# Designing a minibinder against the bacterial IS66 Orf2 like protein

Target, the IS66 Orf2 like protein: MLRMPATKVYLAPGVTDMRAGIDRLSMTVQGHLALDPFSGHLFVFCNRKRDALKVLYWDRNGFCLWHKRLEKHRFCWPEHAAEVMNITAQQLGWLLDGLTISPRGAHPNLVYKSLI

Starting binder: MIMEFWKFEDGKVVEREELEIEQEGNRVKLRLRYKGENSELEKTIFDGENYTYEEILELLKENLPDFYERFKRFFDLLQ

Predicted structure:
Amino acid sequence: MLRMPATKVYLAPGVTDMRAGIDRLSMTVQGHLALDPFSGHLFVFCNRKRDALKVLYWDRNGFCLWHKRLEKHRFCWPEHAAEVMNITAQQLGWLLDGLTISPRGAHPNLVYKSLI
Amino acid sequence: MIMEFWKFEDGKVVEREELEIEQEGNRVKLRLRYKGENSELEKTIFDGENYTYEEILELLKENLPDFYERFKRFFDLLQ
Repeated sequence: MLRMPATKVYLAPGVTDMRAGIDRLSMTVQGHLALDPFSGHLFVFCNRKRDALKVLYWDRNGFCLWHKRLEKHRFCWPEHAAEVMNITAQQLGWLLDGLTISPRGAHPNLVYKSLI
Repeated sequence: MIMEFWKFEDGKVVEREELEIEQEGNRVKLRLRYKGENSELEKTIFDGENYTYEEILELLKENLPDFYERFKRFFDLLQ
């Protein structure tokens, strides 16, 4: 099997207002980050408290915006990045604590993702 | 947790979808909001306890196949 093009994950530097929606975030990618919001790559934003995170990406015919908020934990967000930071999809999965819906008795993935 | 999708045709938004996932303890509630050009829908897809991840995915696949494919593609990227 031939190697598929890898989707890249970019962390927007600094703090993002979580009131921003798809239109404002896509403009931020194109303008402030100087990247292509239609590339199919993932663009990640975090608020000042680091308790809310958004992932924006183009998927074939539209934008997806994934929004996660933590009630009692904070995301391990790089606070001192002056530029866009590229991470792997696996690192994004760790940052998001995996998209696990926790059934009764299942233990949460949060404990296993505190690497940074 | 909220996942939104805005479908674009000719540079304009023609559909908006939102899946809201609320989780409290063992209880999960999945609520869909849809707004198209001529229609709107708000529906609770699941509200209950005693579920597995696979059961939730099957509900999404049966009720929201386009959303399920986008959701699955996102998960696959995180592997």

All structures and binding effects here are predicted by computation, and none comes from an experiment.

## Variant 1

In the binder, loop residues N50 and Y51 have no lasting target contact, while R70 in helix 2 lies against target D59, near the like-charged target R60. What do N50Y, Y51Q and R70E do?

The modelled interface deteriorates, and the starting design is kept. No reliable pose emerges, so repulsion between the new glutamate and target D59 is only a possibility.

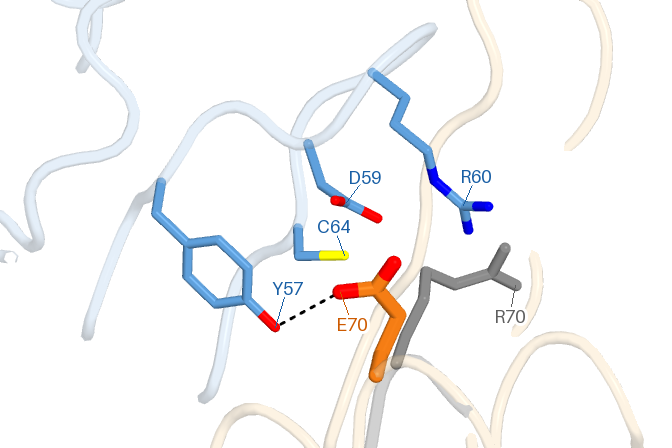
R70E near target Y57, D59, R60 and C64, with the old side chain gray, the new one orange and target residues blue. Dashes in these pictures mark polar contacts in a single prediction; a bond that most other predictions lack is treated as absent in the text.

## Variant 2

Binder M3 in strand 1 touches target W66, F74 in helix 2 covers target L42, V55, Y57, W66 and L96, and loop residue L78 meets target L92 and G93. How do M3Q, F74I and L78R fare?

Predicted affinity falls sharply, and the binder cannot be placed with confidence. Putting polar or charged groups against a hydrophobic surface may contribute.

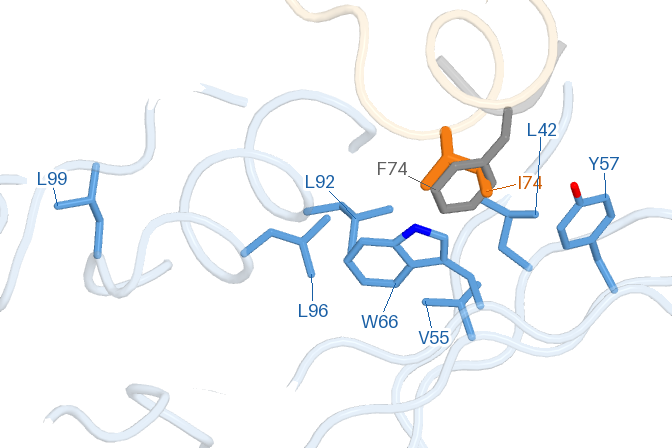
F74I among target L42, V55, Y57, W66 and L96.

## Variant 3

On binder strand 1, E4 rests on target L65 and pairs with its backbone, while K7 touches target N61. What follows from E4W and K7R?

Predicted binding is essentially unchanged, so neither mutation is kept. W4 retains the backbone bond and also reaches target K54 and H67, while R7 still touches N61. The extra contact brings no evident gain.

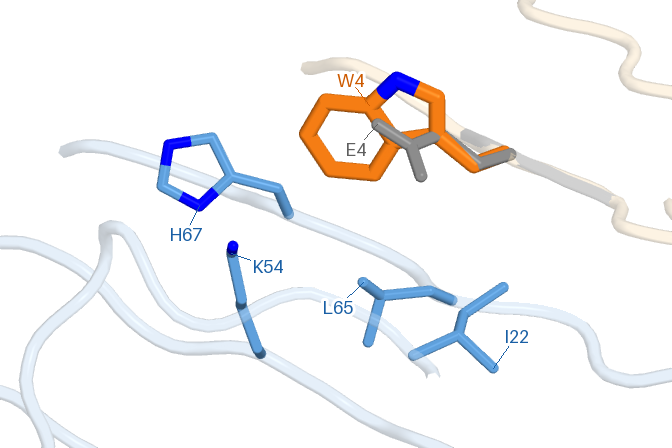
E4W beside target I22, K54, L65 and H67.

## Variant 4

Binder F74 covers the target's hydrophobic patch around Y57 and W66, while its helix neighbor F75 has no stable target contact. What is the effect of F74V with F75R?

The predicted effect is strongly negative, with no dependable pose to inspect. One possibility is that a charge at position 75 disturbs the binder's own hydrophobic packing.

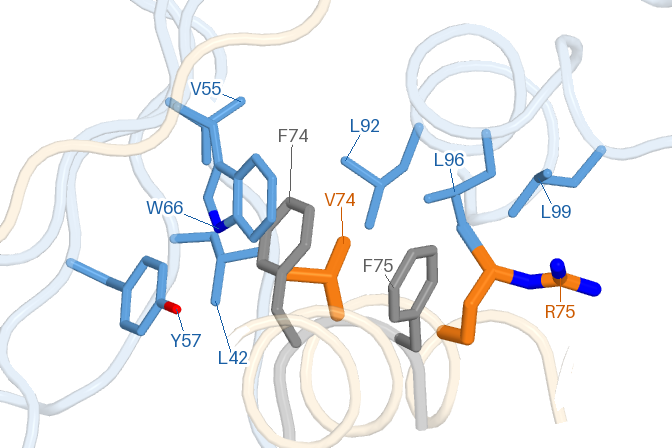
F74V and F75R with target L42, V55, Y57, W66 and L96.

## Variant 5

Binder Y51 has no regular target partner, R73 in helix 2 forms a salt bridge with target D59, and F74 occupies the hydrophobic patch. What happens with Y51F, R73D and F74K?

This variant is computed to be unfavorable. F51 and D73 make no steady contact, and K74 reaches only target L42 and Y57. As the pose shifts, binder R70 gains polar bonds to target D59 and N61, but binder L78 leaves target L92 and G93. Lysine probably suits the nonpolar patch poorly.

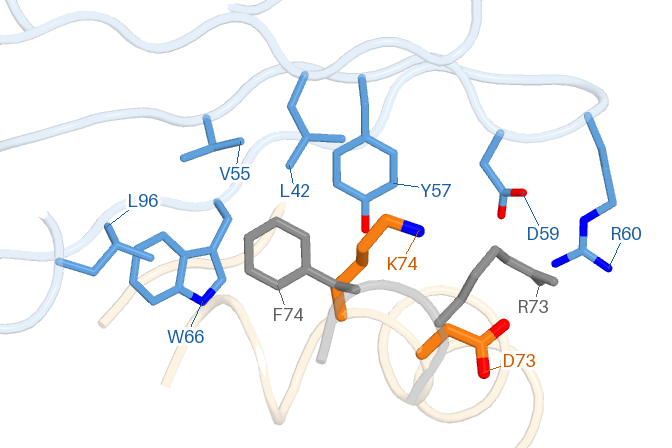
F74K and R73D near target L42, Y57, D59, R60 and W66.

## Variant 6

F5 on binder strand 1 lies along target N61, G62, F63 and C64, and binder R73 pairs with target D59. How does the design respond to F5T and R73E?

Predicted affinity falls. T5 makes no lasting contact, and E73 forms a salt bridge with target R60 but sits near the acidic D59. Binder F8 also loses its backbone bond to target N61, suggesting a loosened strand despite new contacts elsewhere.

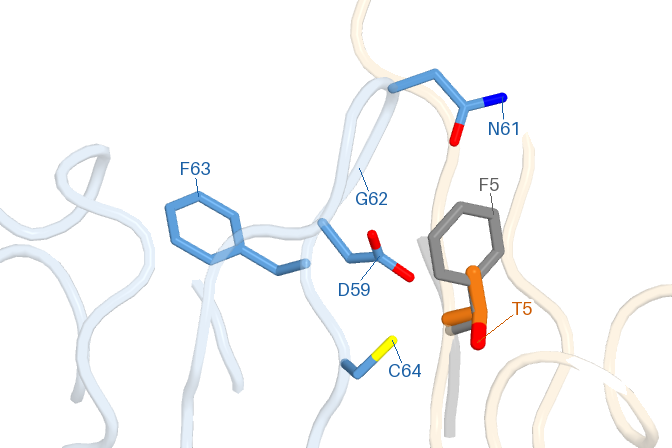
F5T beside target N61, G62, F63 and C64.

## Variant 7

On binder strand 1, M1 touches target W66, while F8 contacts target W58 and F63 and bonds to the N61 backbone. What if M1Y and F8P accompany R73E, which replaces the partner of target D59?

The combination is predicted to impair binding. In a shifted pose, Y1 adds target K68 and I116, E73 again lies near D59 and R60, and P8 keeps only W58. Proline has no backbone NH, which probably disrupts strand pairing.

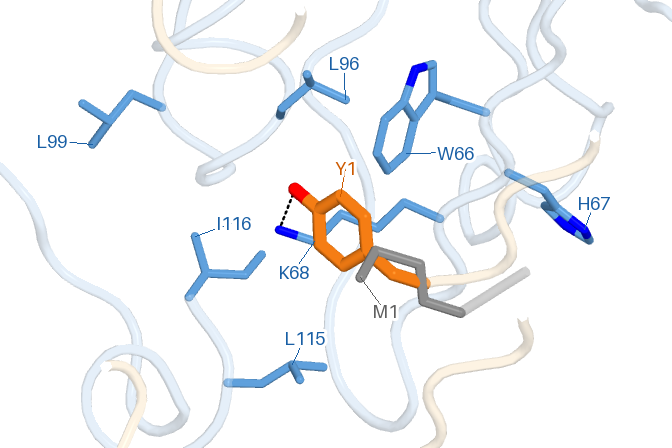
M1Y near target W66, H67, K68 and I116.

## Variant 8

With binder M1 against target W66 and binder R73 bridging to target D59, what do M1F and R73N bring?

The predicted effect is negative. The pose shifts, F1 still meets W66, and N73 has no steady partner. The new ring seems to offer little in exchange for the arginine's interaction.

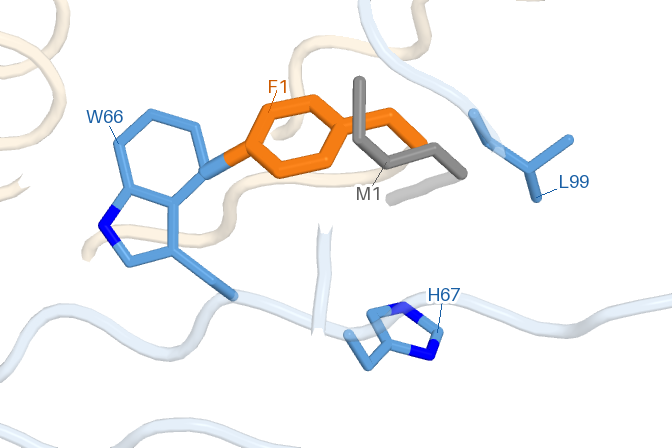
M1F beside target W66, H67 and L99.

## Variant 9

Binder F5 runs along target N61 to C64, and binder F74 spans target L42, V55, Y57, W66 and L96. What comes of F5Y with F74V?

The modelled interface improves, and this becomes the best design so far. Y5 hydrogen-bonds to target N61 and touches G62, while V74 contacts Y57 and W66. The pose shifts: binder R70 gains a backbone hydrogen bond to target Y57, and binder R70 and F71 both reach target C64. Binder R73 gives up its salt bridge, and neither arginine remains near target R60.

The smaller valine may let the helix settle differently, though neither mutation is tested alone. Its presence here also casts suspicion on F75R in variant 4.

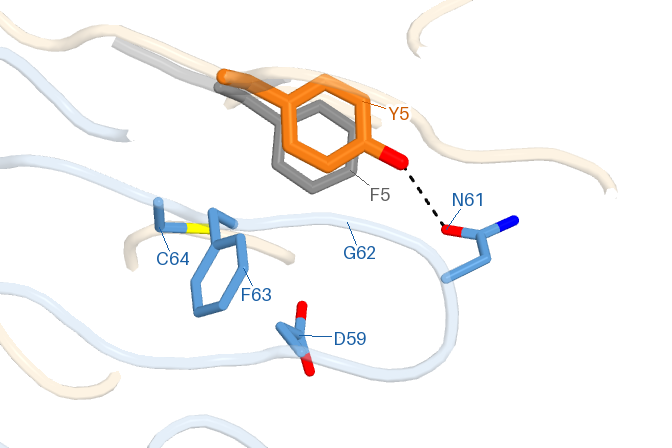
F5Y beside target N61, G62, F63 and C64.

## Variant 10

Binder R73 now bonds to the target G40 backbone and leans on Y57, while binder V74 meets target Y57 and W66. How do R73H and V74Y compare?

They are computed to be unfavorable and are dropped. H73 touches target T7, L42 and Y57 without the G40 bond, and Y74 keeps only W66. Binder M3, F71 and L78 also lose contacts, perhaps because the bulky tyrosine unsettles the fit.

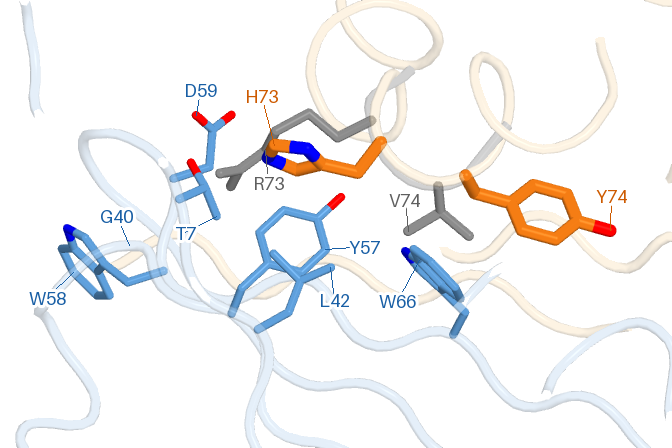
R73H and V74Y among target T7, G40, L42, Y57 and W66.

## Variant 11

Binder R70 makes a backbone hydrogen bond to target Y57 and touches C64, binder F75 lacks steady contact, and binder L78 rests on target W66 and L96. What do R70K, F75L and L78V do together?

Predicted affinity rises, and all three mutations join the best design so far. K70 and V78 preserve their predecessors' contacts, while L75 just grazes W66. Binder V74 gains target V55, and binder Q79 gains packing and a backbone hydrogen bond with target D97. Binder Y5 loses its bond to target N61, and binder L77 leaves target A89. Smaller side chains may seat the binder's tail better.

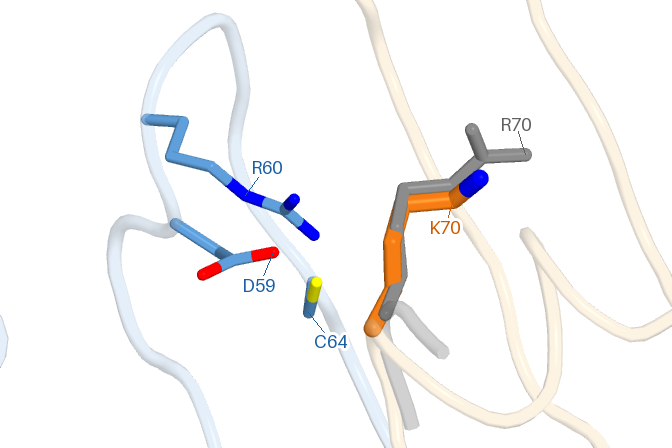
R70K near target D59, R60 and C64.

## Variant 12

Binder F8 lies against target W58 and F63, E40 on binder strand 4 has no stable target contact, and binder L75 brushes target W66. What results from F8R, E40T and L75M?

The modelled interface deteriorates markedly. R8 keeps the backbone bond to target N61 and forms a salt bridge with D23, but leaves both aromatic partners. M75 contacts W66, T40 stays unengaged, and the shifted pose takes binder F71 off target C64 and L65. The salt bridge probably cannot replace so much packing.

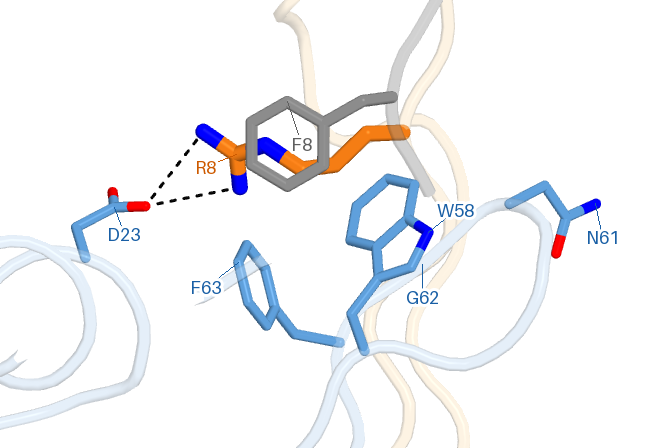
F8R among target D23, W58, N61 and F63.

## Variant 13

Binder E4 rests on target L65, binder R73 now bonds to target T7 and G40 while touching Y57, and L77 in helix 2 meets target L92. How do E4T, R73H and L77N fare?

They are predicted to impair binding. T4 keeps only the backbone bond to L65, H73 touches target L42 and Y57 without hydrogen bonds, and N77 merely skims target A89, L92 and G93. Histidine's shorter reach and asparagine's polarity may both contribute.

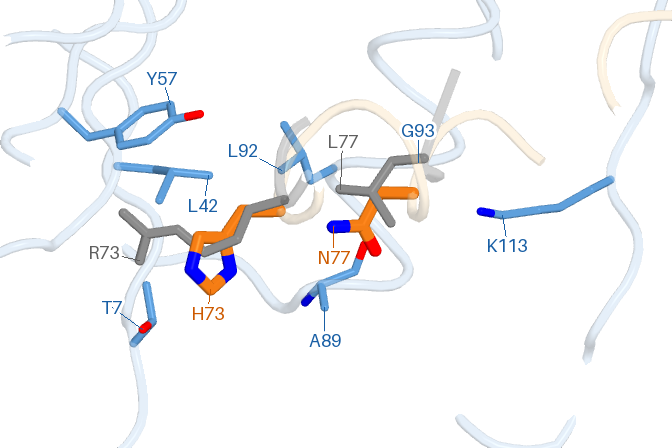
R73H and L77N near target T7, L42, Y57, A89, L92 and G93.

## Variant 14

Binder E4 contacts target L65, F8 contacts target W58 and F63, and L75 lightly touches target W66. What is expected of E4L, F8M and L75A?

Predicted affinity falls steeply. L4 preserves the L65 contacts, but M8 loses F63 and A75 has no steady partner. Binder F71 and V74 also shed contacts. Flexible methionine may be a poor substitute for a flat ring, and alanine may leave the helix less supported.

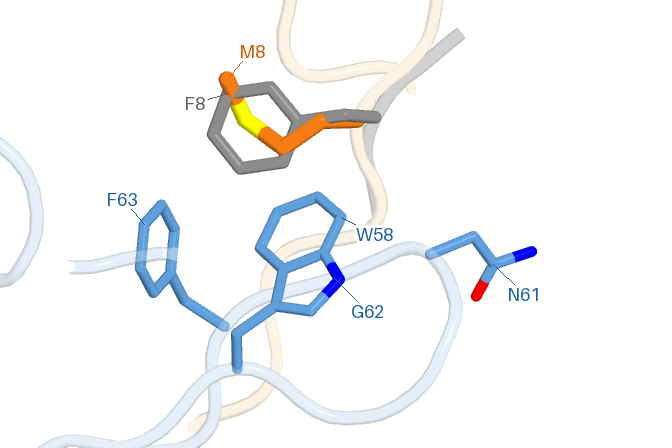
F8M near target W58, N61, G62 and F63, with the old binder overlaid on the new pose.

## Variant 15

Binder F8 sits against target W58 and F63, and F71 in helix 2 lies across target C64, L65 and W66. What happens with F8R and F71Y?

The pair is computed to be highly unfavorable. R8 bridges to target D23 and keeps F63 but loses W58. Y71 loses L65, and binder V74 loses target V55. Both mutations bring polar groups into largely nonpolar sites, so either could be costly.

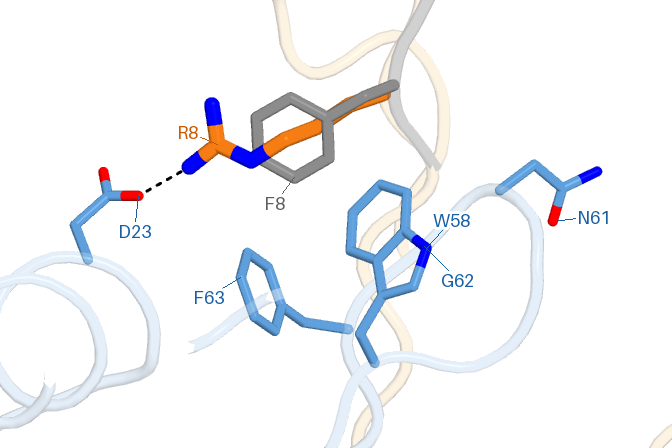
F8R beside target D23, W58, N61 and F63.

## Variant 16

Binder F8 meets target W58 and F63, D47 on binder strand 4 has no lasting target contact, and V74 touches target V55, Y57 and W66. What do F8R, D47E and V74F bring?

The predicted effect is strongly negative. Yet R8 retains both aromatic partners and bridges to target D23, F74 adds target L42 and L96, and E47 stays unengaged. Binder Q79 loses its bond to target D97 and binder V78 leaves target W66, but the contacts do not readily explain so large a decline.

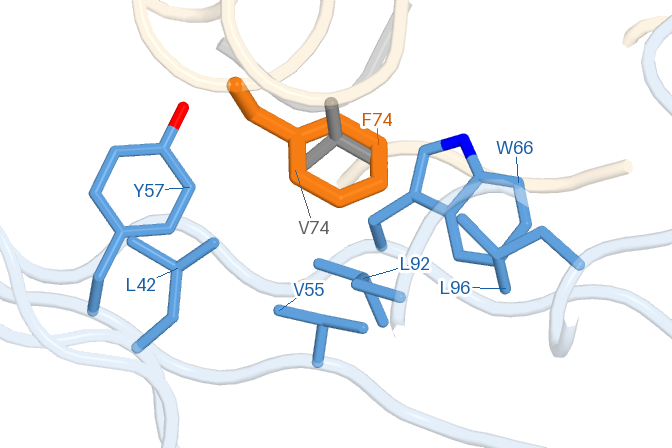
V74F among target L42, V55, Y57, W66, L92 and L96.

## Variant 17

Binder F71 covers target C64, L65 and W66, and one helical turn away V74 meets target V55, Y57 and W66. How does F71Y combine with V74F?

The modelled interface deteriorates greatly, and the binder adopts a different pose. F74 spans the hydrophobic patch, while Y71 moves to target L115 and I116, bonding to the L115 backbone. The two larger side chains may not fit the previous helix placement.

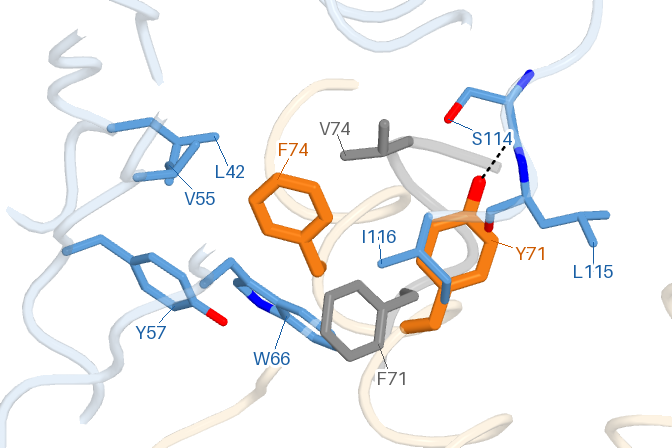
V74F and F71Y near target Y57, W66, L115 and I116, with the old binder overlaid on the new pose.

## Variant 18

Binder Y5 touches target G62 and C64, F8 touches target W58 and F63, and V78 touches target W66 and L96. What follows from Y5F, F8M and V78L?

This variant is predicted to impair binding severely. F5 spreads along target N61 to C64, but M8 loses F63, L78 loses W66, and binder Q79 detaches from target D97. The resemblance to variant 14 points toward F8M, although the two reversions may share responsibility.

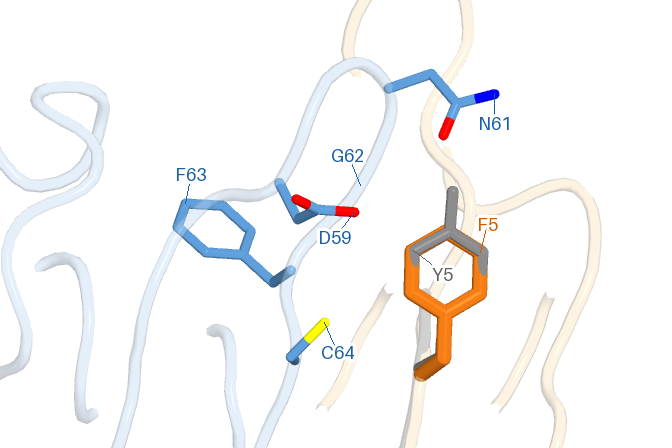
Y5F beside target N61, G62, F63 and C64.

## Variant 19

Binder F71 rests on target C64, L65 and W66, while the terminal Q79 touches and hydrogen-bonds to target D97. What is the effect of F71I and Q79I?

Predicted affinity falls substantially, and no trustworthy pose is available to explain it. Branched isoleucine may fail to replace the ring at 71, or may suit the acidic D97 poorly at 79.

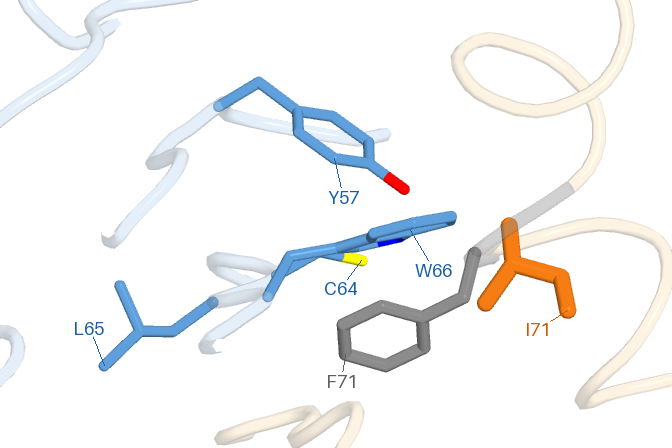
F71I near target Y57, C64, L65 and W66.

## What this target wants from a binder

The best design overall is variant 11, which carries F5Y, R70K, F74V, F75L and L78V and is predicted to bind far better than the start.

Its sequence: MIMEYWKFEDGKVVEREELEIEQEGNRVKLRLRYKGENSELEKTIFDGENYTYEEILELLKENLPDFYEKFKRVLDLVQ

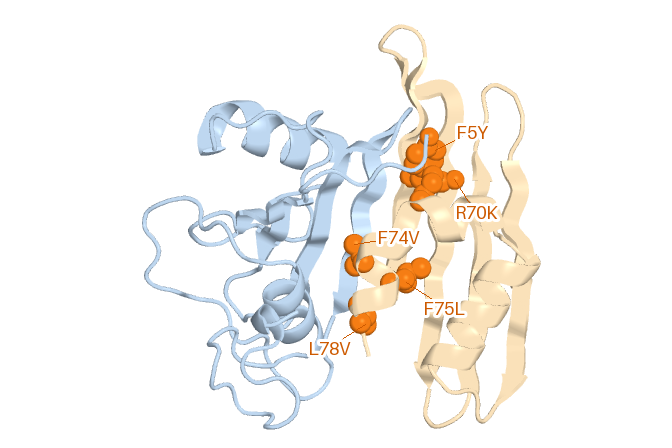
The final complex, with the target pale blue, the binder pale orange and side chains that differ from the start as orange spheres.

The predictions favor a binder strand whose backbone, at I2, E4, W6 and F8, pairs with target H67, L65, F63 and N61. Its hydrophobic side chains add packing: M1 and M3 on target W66, W6 on target I22 and D23, and an aromatic ring at position 5 over target G62 and C64. Phenylalanine at 8, against target W58 and F63, appears especially valuable.

On helix 2, they favor phenylalanine at 71 over target C64 to W66, arginine at 73 reaching target T7 and G40, and leucine at 77 on target L92. The preferred combination includes K70, L75 and compact valines at 74 and 78 beside target W66, with Q79 reaching target D97.

Because the mutations always come in groups, these single-position preferences are inferences. The predictions argue against replacing F8, F71 or R73, putting charges at 74, 75 or 78, and returning a large ring to 74 once the helix has shifted. Added contacts or salt bridges do not by themselves raise predicted affinity, and preserving the fit of both strand and helix appears to matter more.